The target is adenylyl-sulfate kinase, an enzyme of sulfate activation. The site lies toward its C-terminal end, where strands, loops and helix ends form a surface dotted with acidic and hydrophobic side chains.

Target sequence: MIYWFTGQPGHGKTTLAKAMLNHLASEGIEAFHVDGDDLRALTTNEDYSRGGRENNIRRAQLLAHYLQSKGHTVVVSLVAPYRDIREELKAATDVTEVYVHTTETRGREEKHASDYEAPLTDFIDIDTTGKSVEESLQEVIASL

Starting antibody Fv: VH: QITLKESGPTLVKPTQTLTLTCTVSGFSLTVYRVHWIRQPPGKALEWLGVILSDGLTDYNAAFMSRLTITKDNSKNQVVLTMNNMDPVDTATYYCARFSVRTRGLDYWGQGTLVTVSS VL: DIQMTQSPSSLSASVGDRVTITCKASQDIFSRLAWYQQKPGKAPKLLIYDGSRRQTGVPDRFSGSGYGTDFTFTISSLQPEDIATYFCQQAKQNPLTFGQGTKLEIK

Modelled complex:
């Protein structure tokens, strides 16, 4: 299974993805974590243009799909602003997309993708505004 | 008690604009998505469109040129507007709530029959 | 668009019979399938979601199975109140699409 946490930087996707990893471990499921910032560090990718973001997204998709094909559970935390690219993986394999967003200012607005395209279908909608990580995690779990 | 109720005209003349209001209770339009679906007499259900919790809309391509869905979160209302009505648009119109927990339309309005004739 | 093909279009069975209805998607929808019951003059009622999960308040005799493209809806022991039309619906992508329905009648 692939759980993909998408949303703008600072909206809580990585924090919630880590909470999900802990939840899965408590149920006896060891999942791989594919984090967008970790992947950029490994590939030396600091290009936040469309081309650089697409490269990072497609690398994350390939890695997640490969690990899933070997029977593993994968949790991805990555902005992934382009709906058509996100939908490519969701058409190819079973992905639970979690859209994480907030109206609160959390200090990473300068890294926001101005062209971010919110999901339209087949996604879990998590508004973290005014919620604890645990409250948001329980909403994800209730929707699985 | 989760409820949805469609209201509006039951008879419309060809070329006129249909406006239907879905009034909801027991849940927030800022959390749940609302879909419009219709059922022509004796035929299959047809999806018209959706308004998402954040106000984004998506429409069936067959109707998108004449279809608009809007909402007012504070009034608990979702409004369907459909231009240039034709006798083939005669159907029962439903609004329904989509729940990500069930990945299904878990609550429906009773529906309203709209007849399009001169 | 994802086409949903439902079989049979009509079905007649006796009280106590096991009833099976099938639904086929034109492409992989994984588990994103729901089953509805619609009685004459009424709105559809959600029975089964996510392929196999029963909605709250739905009797145990109603069940669903399947994954990918082929789905099955079963009534284990038909009751007189189960006279209705039954629909499948995919929730994988917009536009949401419905099977043409199966009209269930008691002999």
């Amino acid at each position: 299974m692939i759980y993909w946490f998408t949303g703008q930087p600072g909206h809580g996707k990585t924090t919630l993805a880590k909470a999900m990893l802990n939840h899965l471990a408590s149920e006896g499921i060891e999942a791989f974590h594919v984090d967008g910032d970790d992947l950029r560090a490994l590939t030396t990718n600091e290009d936040y243009s469309r081309g650089g973001r697409e490269n990072n997204i497609r690398r994350a998709q390939l890695l997640a799909h490969y690990l899933q094909s070997k029977g593993h559970t994968v949790v991805v935390s990555l902005v992934a602003p382009y709906r058509d690219i996100r939908e490519e993986l969701k058409a190819a394999t079973d992905v639970t997309e979690v859209y994480v967003h907030t109206t609160e200012t959390r200090g990473r607005e300068e890294k926001h993708a101005s062209d971010y395209e919110a999901p339209l279908t087949d996604f879990i909608d998590i508004d973290t505004t005014g919620k604890s990580v645990e409250e948001s995690l329980q909403e994800v779990i209730a929707s699985l | 008690q989760i409820t949805l109720k469609e209201s509006g005209p039951t008879l419309v003349k060809p070329t006129q604009t249909l406006t239907l209001t879905c009034t909801v209770s027991g849940f927030s339009l800022t959390v749940y998505r609302v879909h419009w679906i219709r059922q022509p007499p004796g035929k299959a259900l047809e999806w018209l469109g959706v308004i998402l919790s954040d106000g984004l809309t998506d429409y069936n391509a067959a109707f998108m040129s004449r279809l608009t869905i809007t909402k007012d979160n504070s009034k608990n209302q979702v409004v369907l507007t459909m231009n240039n009505m034709d006798p083939v648009d005669t159907a029962t119109y439903y609004c329904a709530r989509f729940s990500v927990r069930t990945r299904g339309l878990d609550y429906w309005g009773q529906g309203t029959l709209v007849t399009v004739s001169s | 668009d994802i086409q949903m093909t439902q079989s049979p279009s009509s079905l007649s069975a006796s009280v106590g019979d096991r009833v099976t209805i099938t639904c086929k998607a034109s492409q992989d929808i994984f588990s994103r399938l729901a089953w509805y019951q619609q009685k004459p003059g009424k709105a559809p009622k959600l029975l089964i979601y996510d392929g196999s999960r029963r909605q709250t308040g739905v009797p145990d005799r109603f069940s669903g199975s399947g994954y990918g493209t082929d789905f099955t809806f079963t009534i284990s022991s038909l009751q007189p109140e189960d006279i209705a039309t039954y629909f499948c619906q995919q929730a994988k992508q917009n536009p949401l699409t419905f099977g043409q329905g199966t009209k269930l009648e008691i002999k």

Every structure and every effect on binding described here was computed, not measured. Binder residues carry H: or L: for the heavy or light chain, target residues have no prefix, and numbering is sequential along each chain.

The first step, L:N94F, replaced a CDR-L3 asparagine that rested against Thr121. Its predicted consequence was much weaker binding. The variant could not be placed on the target with confidence, perhaps because a phenyl ring was too bulky beside this loop.

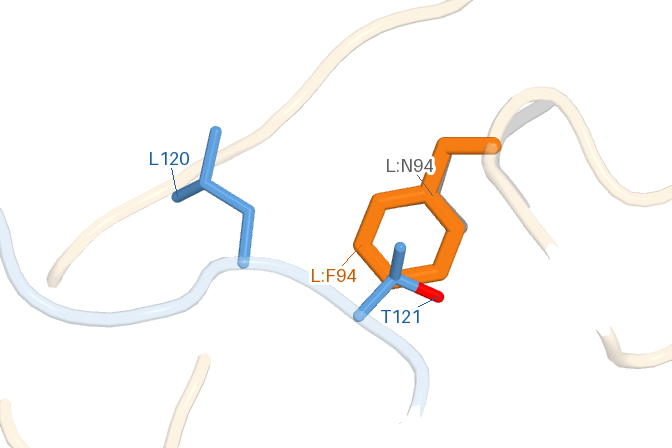
L:N94F laid onto the earlier pose near Leu120 and Thr121, with the old side chain gray, the new one orange and target residues blue. These views use one predicted model apiece and draw its polar contacts as dashes; some don't hold up in repeat predictions, and the text doesn't count them.

H:V100M changed a CDR-H3 valine that only grazed Phe123 and Ser143. Predicted affinity improved, and this became the running best. Methionine lay against Ile124 and Asp125, suggesting that a longer, flexible side chain could reach a strand that valine could not.

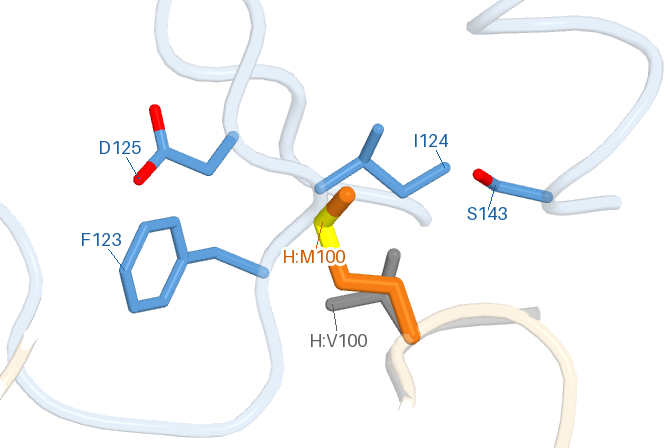
H:V100M with Phe123, Ile124, Asp125 and Ser143.

H:S53D/L:F30N altered a CDR-H2 serine hydrogen-bonded to Asp125 and a CDR-L1 phenylalanine lying across Thr93 and Asp94. The pair sharply weakened modelled binding, and no reliable pose emerged. Placing an acid beside Asp125 and removing the aromatic surface were both plausible causes.

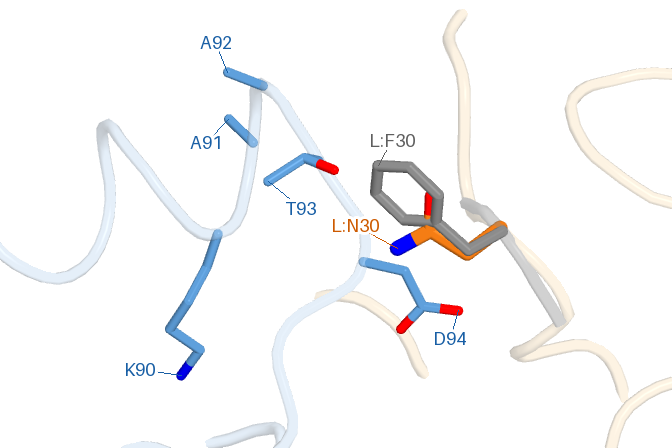
L:F30N laid onto the earlier pose near Thr93 and Asp94.

H:S53R/H:D54E changed the same serine at Asp125, along with a neighbor that had no lasting target contact. The prediction was tighter binding, and both edits joined the running best. H:Arg53 formed salt bridges with Asp125 and Asp127, despite the nearby positive charge of Lys131, while H:Glu54 brushed Tyr99 and His101. Charge pairing probably helped, though neither edit was tested alone.

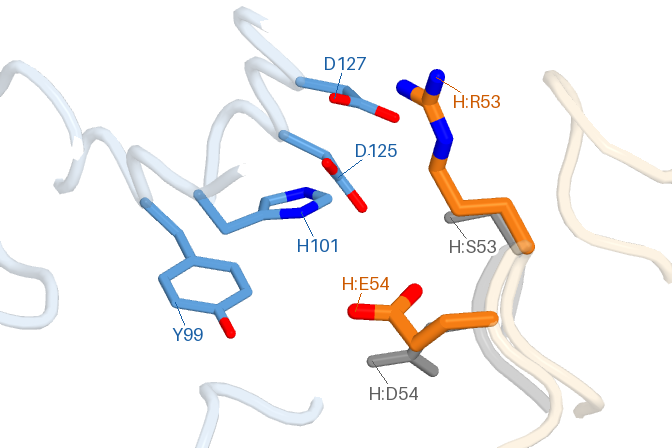
H:S53R/H:D54E with Tyr99, His101, Asp125 and Asp127.

Next, H:M100Y replaced the methionine lying against Ile124 and Asp125. Computed affinity fell. Tyrosine only skimmed those residues and their surroundings, and H:Arg103 lost its packing against Leu144. The rigid ring may have been unable to settle against the strand.

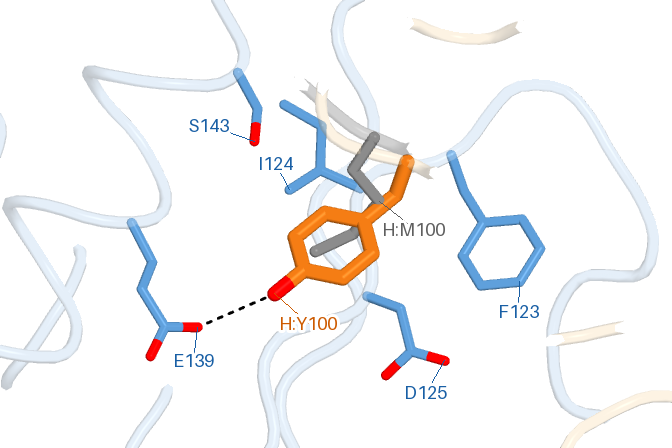
H:M100Y with Phe123, Ile124, Asp125, Glu139 and Ser143.

H:R101K exchanged a CDR-H3 arginine in light contact with Ala142 and Ser143. It had essentially no effect on predicted binding and was not kept. Lysine leaned on Ala142, while the packing between H:Arg103 and Leu144 again disappeared. Either basic side chain seemed acceptable at this helix end.

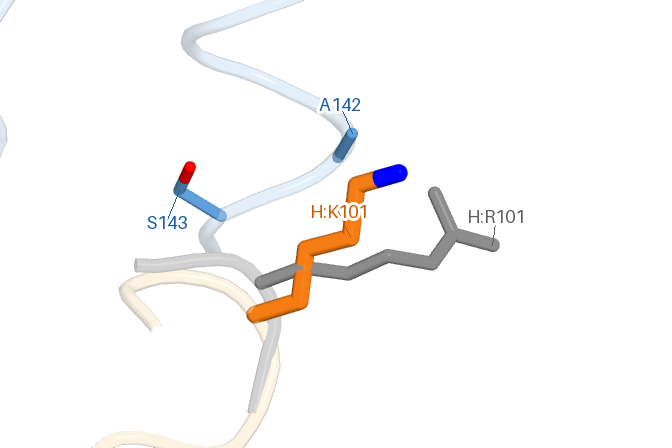
H:R101K with Ala142 and Ser143.

H:R53K/L:N94S changed the arginine bridging Asp125 and Asp127, and the asparagine that by now hydrogen-bonded to Thr121. The modelled result was far weaker binding. Lysine held Asp125 but not Asp127, and serine scarcely reached Thr121. Both replacements may have been too short, although their shares of the loss could not be separated.

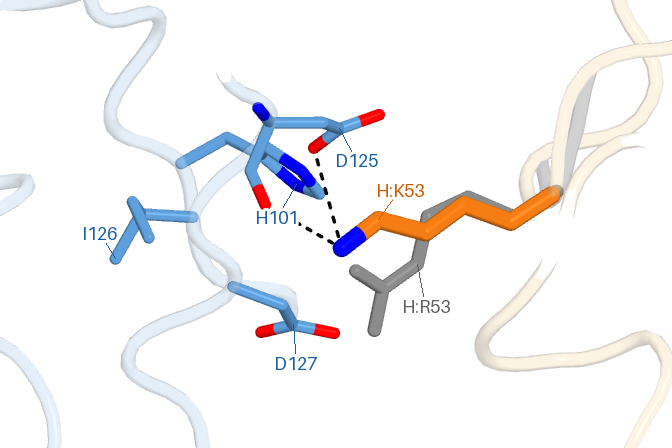
H:R53K with His101, Asp125, Ile126 and Asp127.

H:R103V replaced a CDR-H3 arginine that hydrogen-bonded to the Ser143 backbone and lay against Leu144. Predicted affinity dropped steeply. Valine found no stable partner, and packing was also lost between H:Leu56 and Leu120 and between H:Met100 and Asp125. Those wider losses suggest that the edit disturbed how the heavy chain sat on the target.

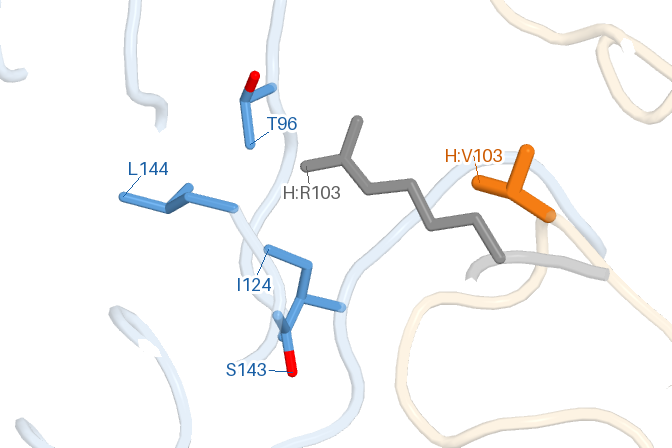
H:R103V with Thr96, Ile124, Ser143 and Leu144.

L:F30S swapped the phenylalanine over Thr93 and Asp94 for serine. It greatly weakened computed binding and left no dependable pose. A small polar side chain probably could not replace the broad surface that the ring offered this loop.

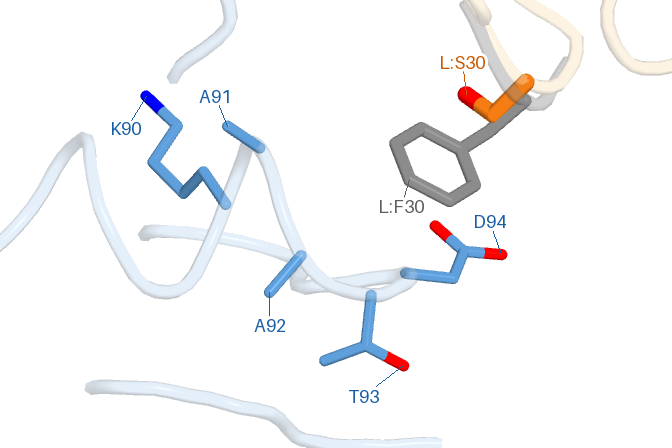
L:F30S with the stretch from Lys90 to Asp94.

L:K92L changed a CDR-L3 lysine that formed a salt bridge with Asp122 and a hydrogen bond to the Lys90 backbone. Binding was predicted to worsen. Leucine made only glancing contact with Lys90, Thr121 and Asp122, and its lack of a charge or hydrogen-bond donor likely explained the loss.

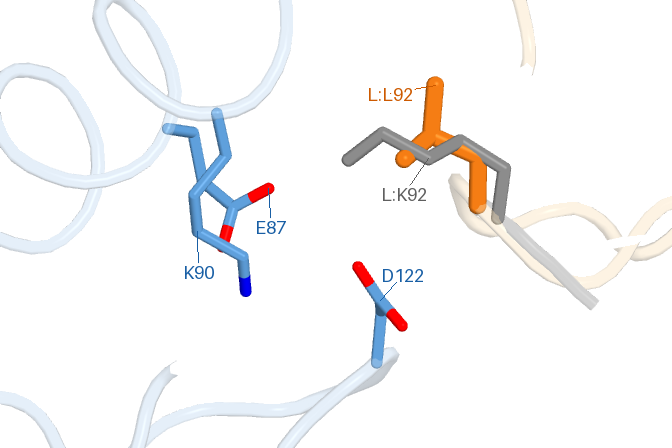
L:K92L with Glu87, Lys90 and Asp122.

H:M100D put aspartate in place of the methionine on Ile124 and Asp125. Modelled affinity rose, and the edit entered the running best. Aspartate stayed against Ile124 and hydrogen-bonded to the backbone of Asp125. H:Arg53 also gained a bond to that backbone and H:Glu54 gained one to Tyr99, while H:Arg103 came off Leu144. An acid near Asp125 might seem unwelcome, but a short carboxylate can accept a bond from a strand's main chain, and the added bonds apparently outweighed any repulsion.

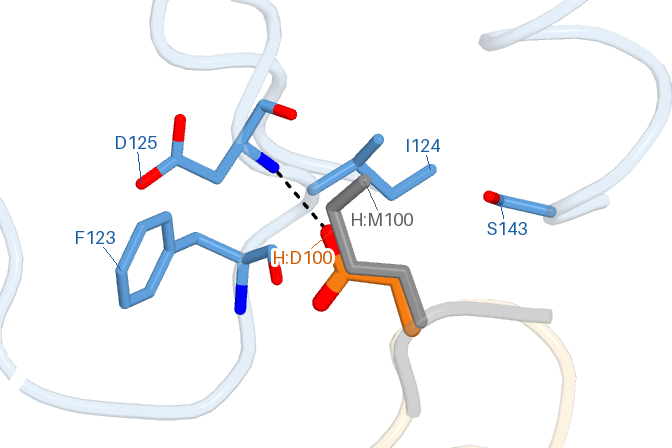
H:M100D with Phe123, Ile124, Asp125 and Ser143.

H:L52V shortened a CDR-H2 leucine that sat against Leu120. It weakened predicted binding. Valine hardly met Leu120, which suggests that this hydrophobic contact depended on leucine's extra reach.

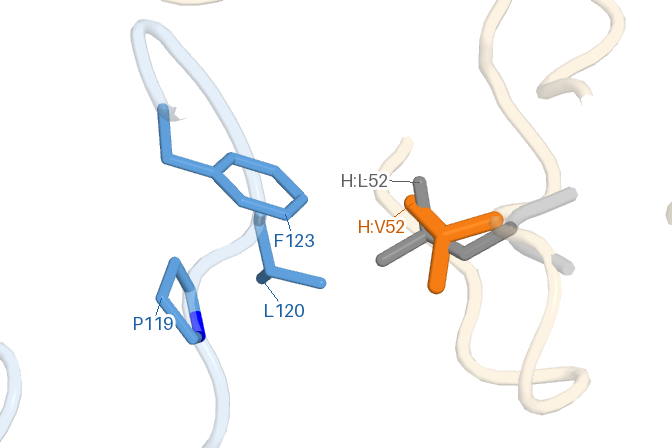
H:L52V with Pro119, Leu120 and Phe123.

L:F30W enlarged the aromatic side chain over Thr93 and Asp94. The computed consequence was a severe loss of binding. With no trustworthy pose, the cause remained uncertain, but the indole may have been too large for the space.

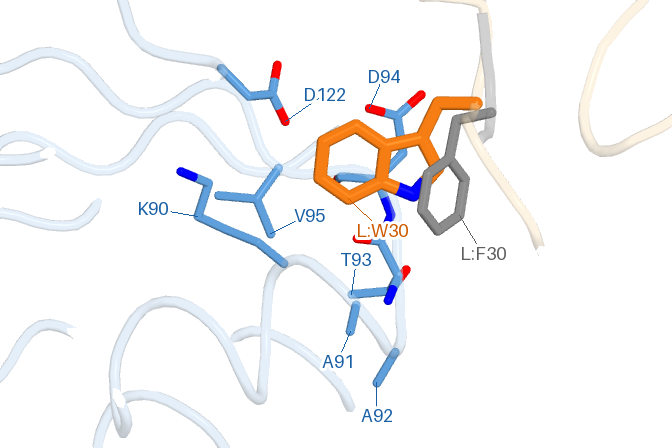
L:F30W laid onto the earlier pose near Thr93, Asp94, Val95 and Asp122.

L:F30L replaced that same ring on Thr93 and Asp94 with an aliphatic side chain. Expected affinity fell heavily. Leucine still lay against both residues, but the framework residue L:Tyr67 lost its hydrogen bond to Asp94. Farther away, H:Arg53 lost its bridge to Asp127 and H:Glu54 its bond to Tyr99. Phenylalanine's particular size and flat shape may have helped align the whole Fv.

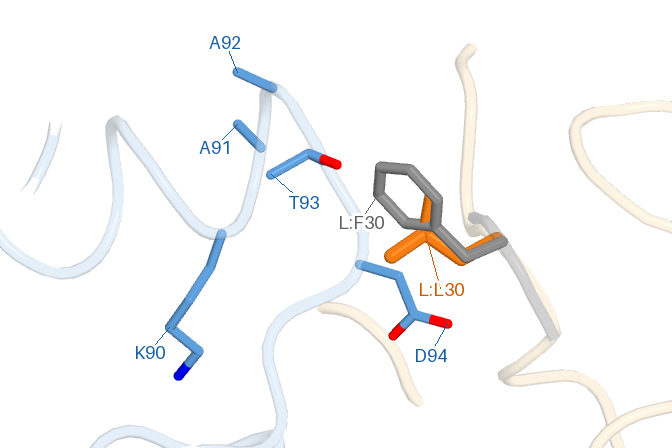
L:F30L with the stretch from Lys90 to Asp94.

H:E54I changed the glutamate that hydrogen-bonded to Tyr99 and rested on His101, close to the like charge of Asp125. It weakened modelled binding drastically, and no convincing pose was found. Losing the polar bond and adding a branched hydrophobic group probably cost more than any relief from repulsion.

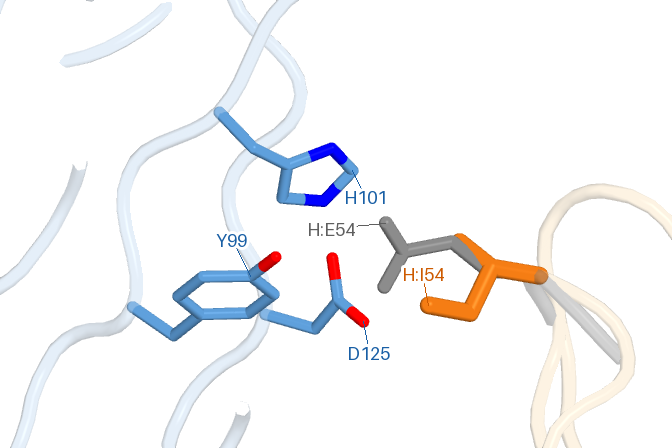
H:E54I laid onto the earlier pose near Tyr99, His101 and Asp125.

H:R33E reversed the charge of a CDR-H1 arginine that lay against Phe123 and hydrogen-bonded to its backbone. The prediction was far poorer binding, with no reliable placement. Glutamate cannot donate that bond, and the acidic site may also have repelled it.

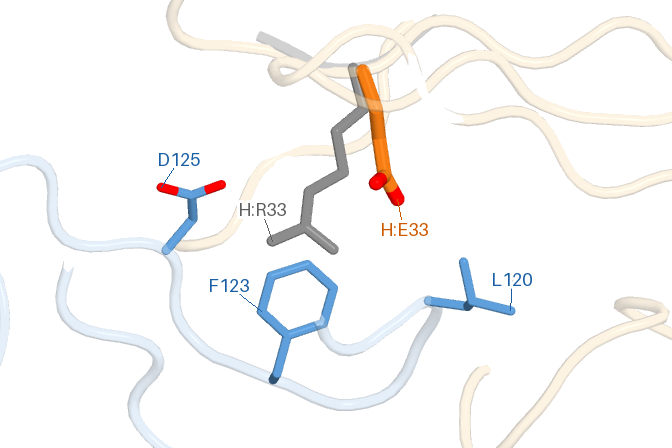
H:R33E laid onto the earlier pose near Leu120, Phe123 and Asp125.

H:D100N/H:R103K altered the aspartate on Ile124 and the Asp125 backbone, plus an arginine that now only grazed Thr96, Ile124 and Ser143. Predicted affinity plunged, and the pose became uncertain. The earlier contacts did not explain so large an effect from such conservative edits, and neither could be singled out.

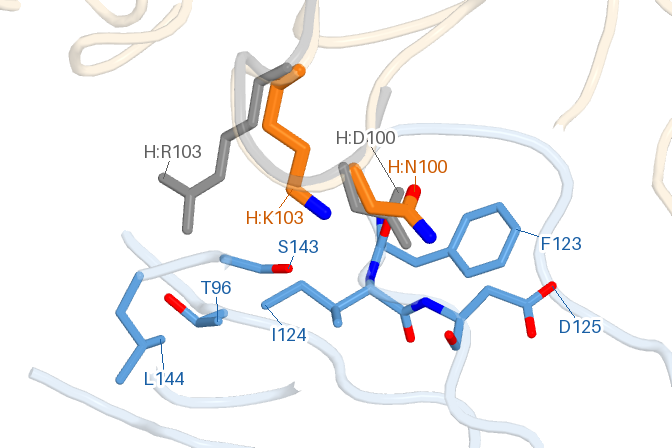
H:D100N/H:R103K laid onto the earlier pose near Thr96, Ile124, Asp125 and Ser143.

The best design overall differed from the start by H:S53R/H:D54E/H:V100D. It had a confidently modelled interface and was predicted to bind far better than the starting Fv.

Its sequence: VH: QITLKESGPTLVKPTQTLTLTCTVSGFSLTVYRVHWIRQPPGKALEWLGVILREGLTDYNAAFMSRLTITKDNSKNQVVLTMNNMDPVDTATYYCARFSDRTRGLDYWGQGTLVTVSS VL: DIQMTQSPSSLSASVGDRVTITCKASQDIFSRLAWYQQKPGKAPKLLIYDGSRRQTGVPDRFSGSGYGTDFTFTISSLQPEDIATYFCQQAKQNPLTFGQGTKLEIK

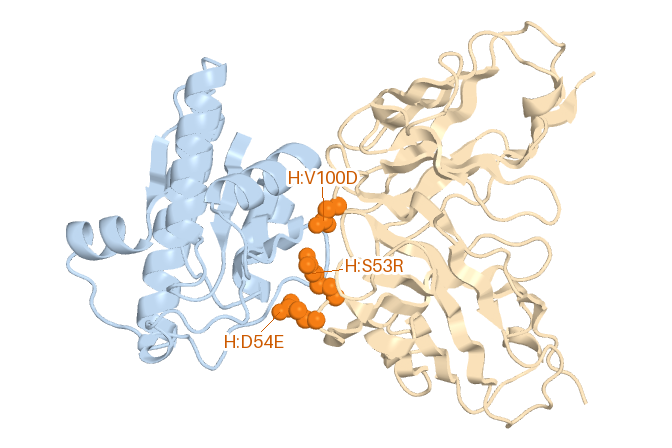
The final complex, with the target pale blue, the binder pale orange and the side chains of H:S53R/H:D54E/H:V100D as orange spheres.

The predictions favor a binder that follows the target from Leu120 to Asp127, engaging both backbone and side chains. On the heavy chain, that means H:Leu52 reaching Leu120, H:Arg33 bonding to the Phe123 backbone and H:Arg53 spanning Asp125 and Asp127. Acids suit positions with a hydrogen-bond partner, as H:Asp100 has in the Asp125 backbone and H:Glu54 in Tyr99. Position H:101 accepts arginine or lysine, while H:Arg103 is best retained.

On the light chain, they favor phenylalanine specifically at L:30, over Thr93 and Asp94, and a mid-sized amide, L:Asn94, at Thr121. Positive charge belongs opposite Asp122, supplied by L:Lys92 and the unedited L:Arg32, which also pairs with Asp94. The changes to avoid are bulky rings at H:100 or L:94, a resized side chain at L:30, a shorter one at H:52, and hydrophobic or oppositely charged replacements for the residues making salt bridges and hydrogen bonds.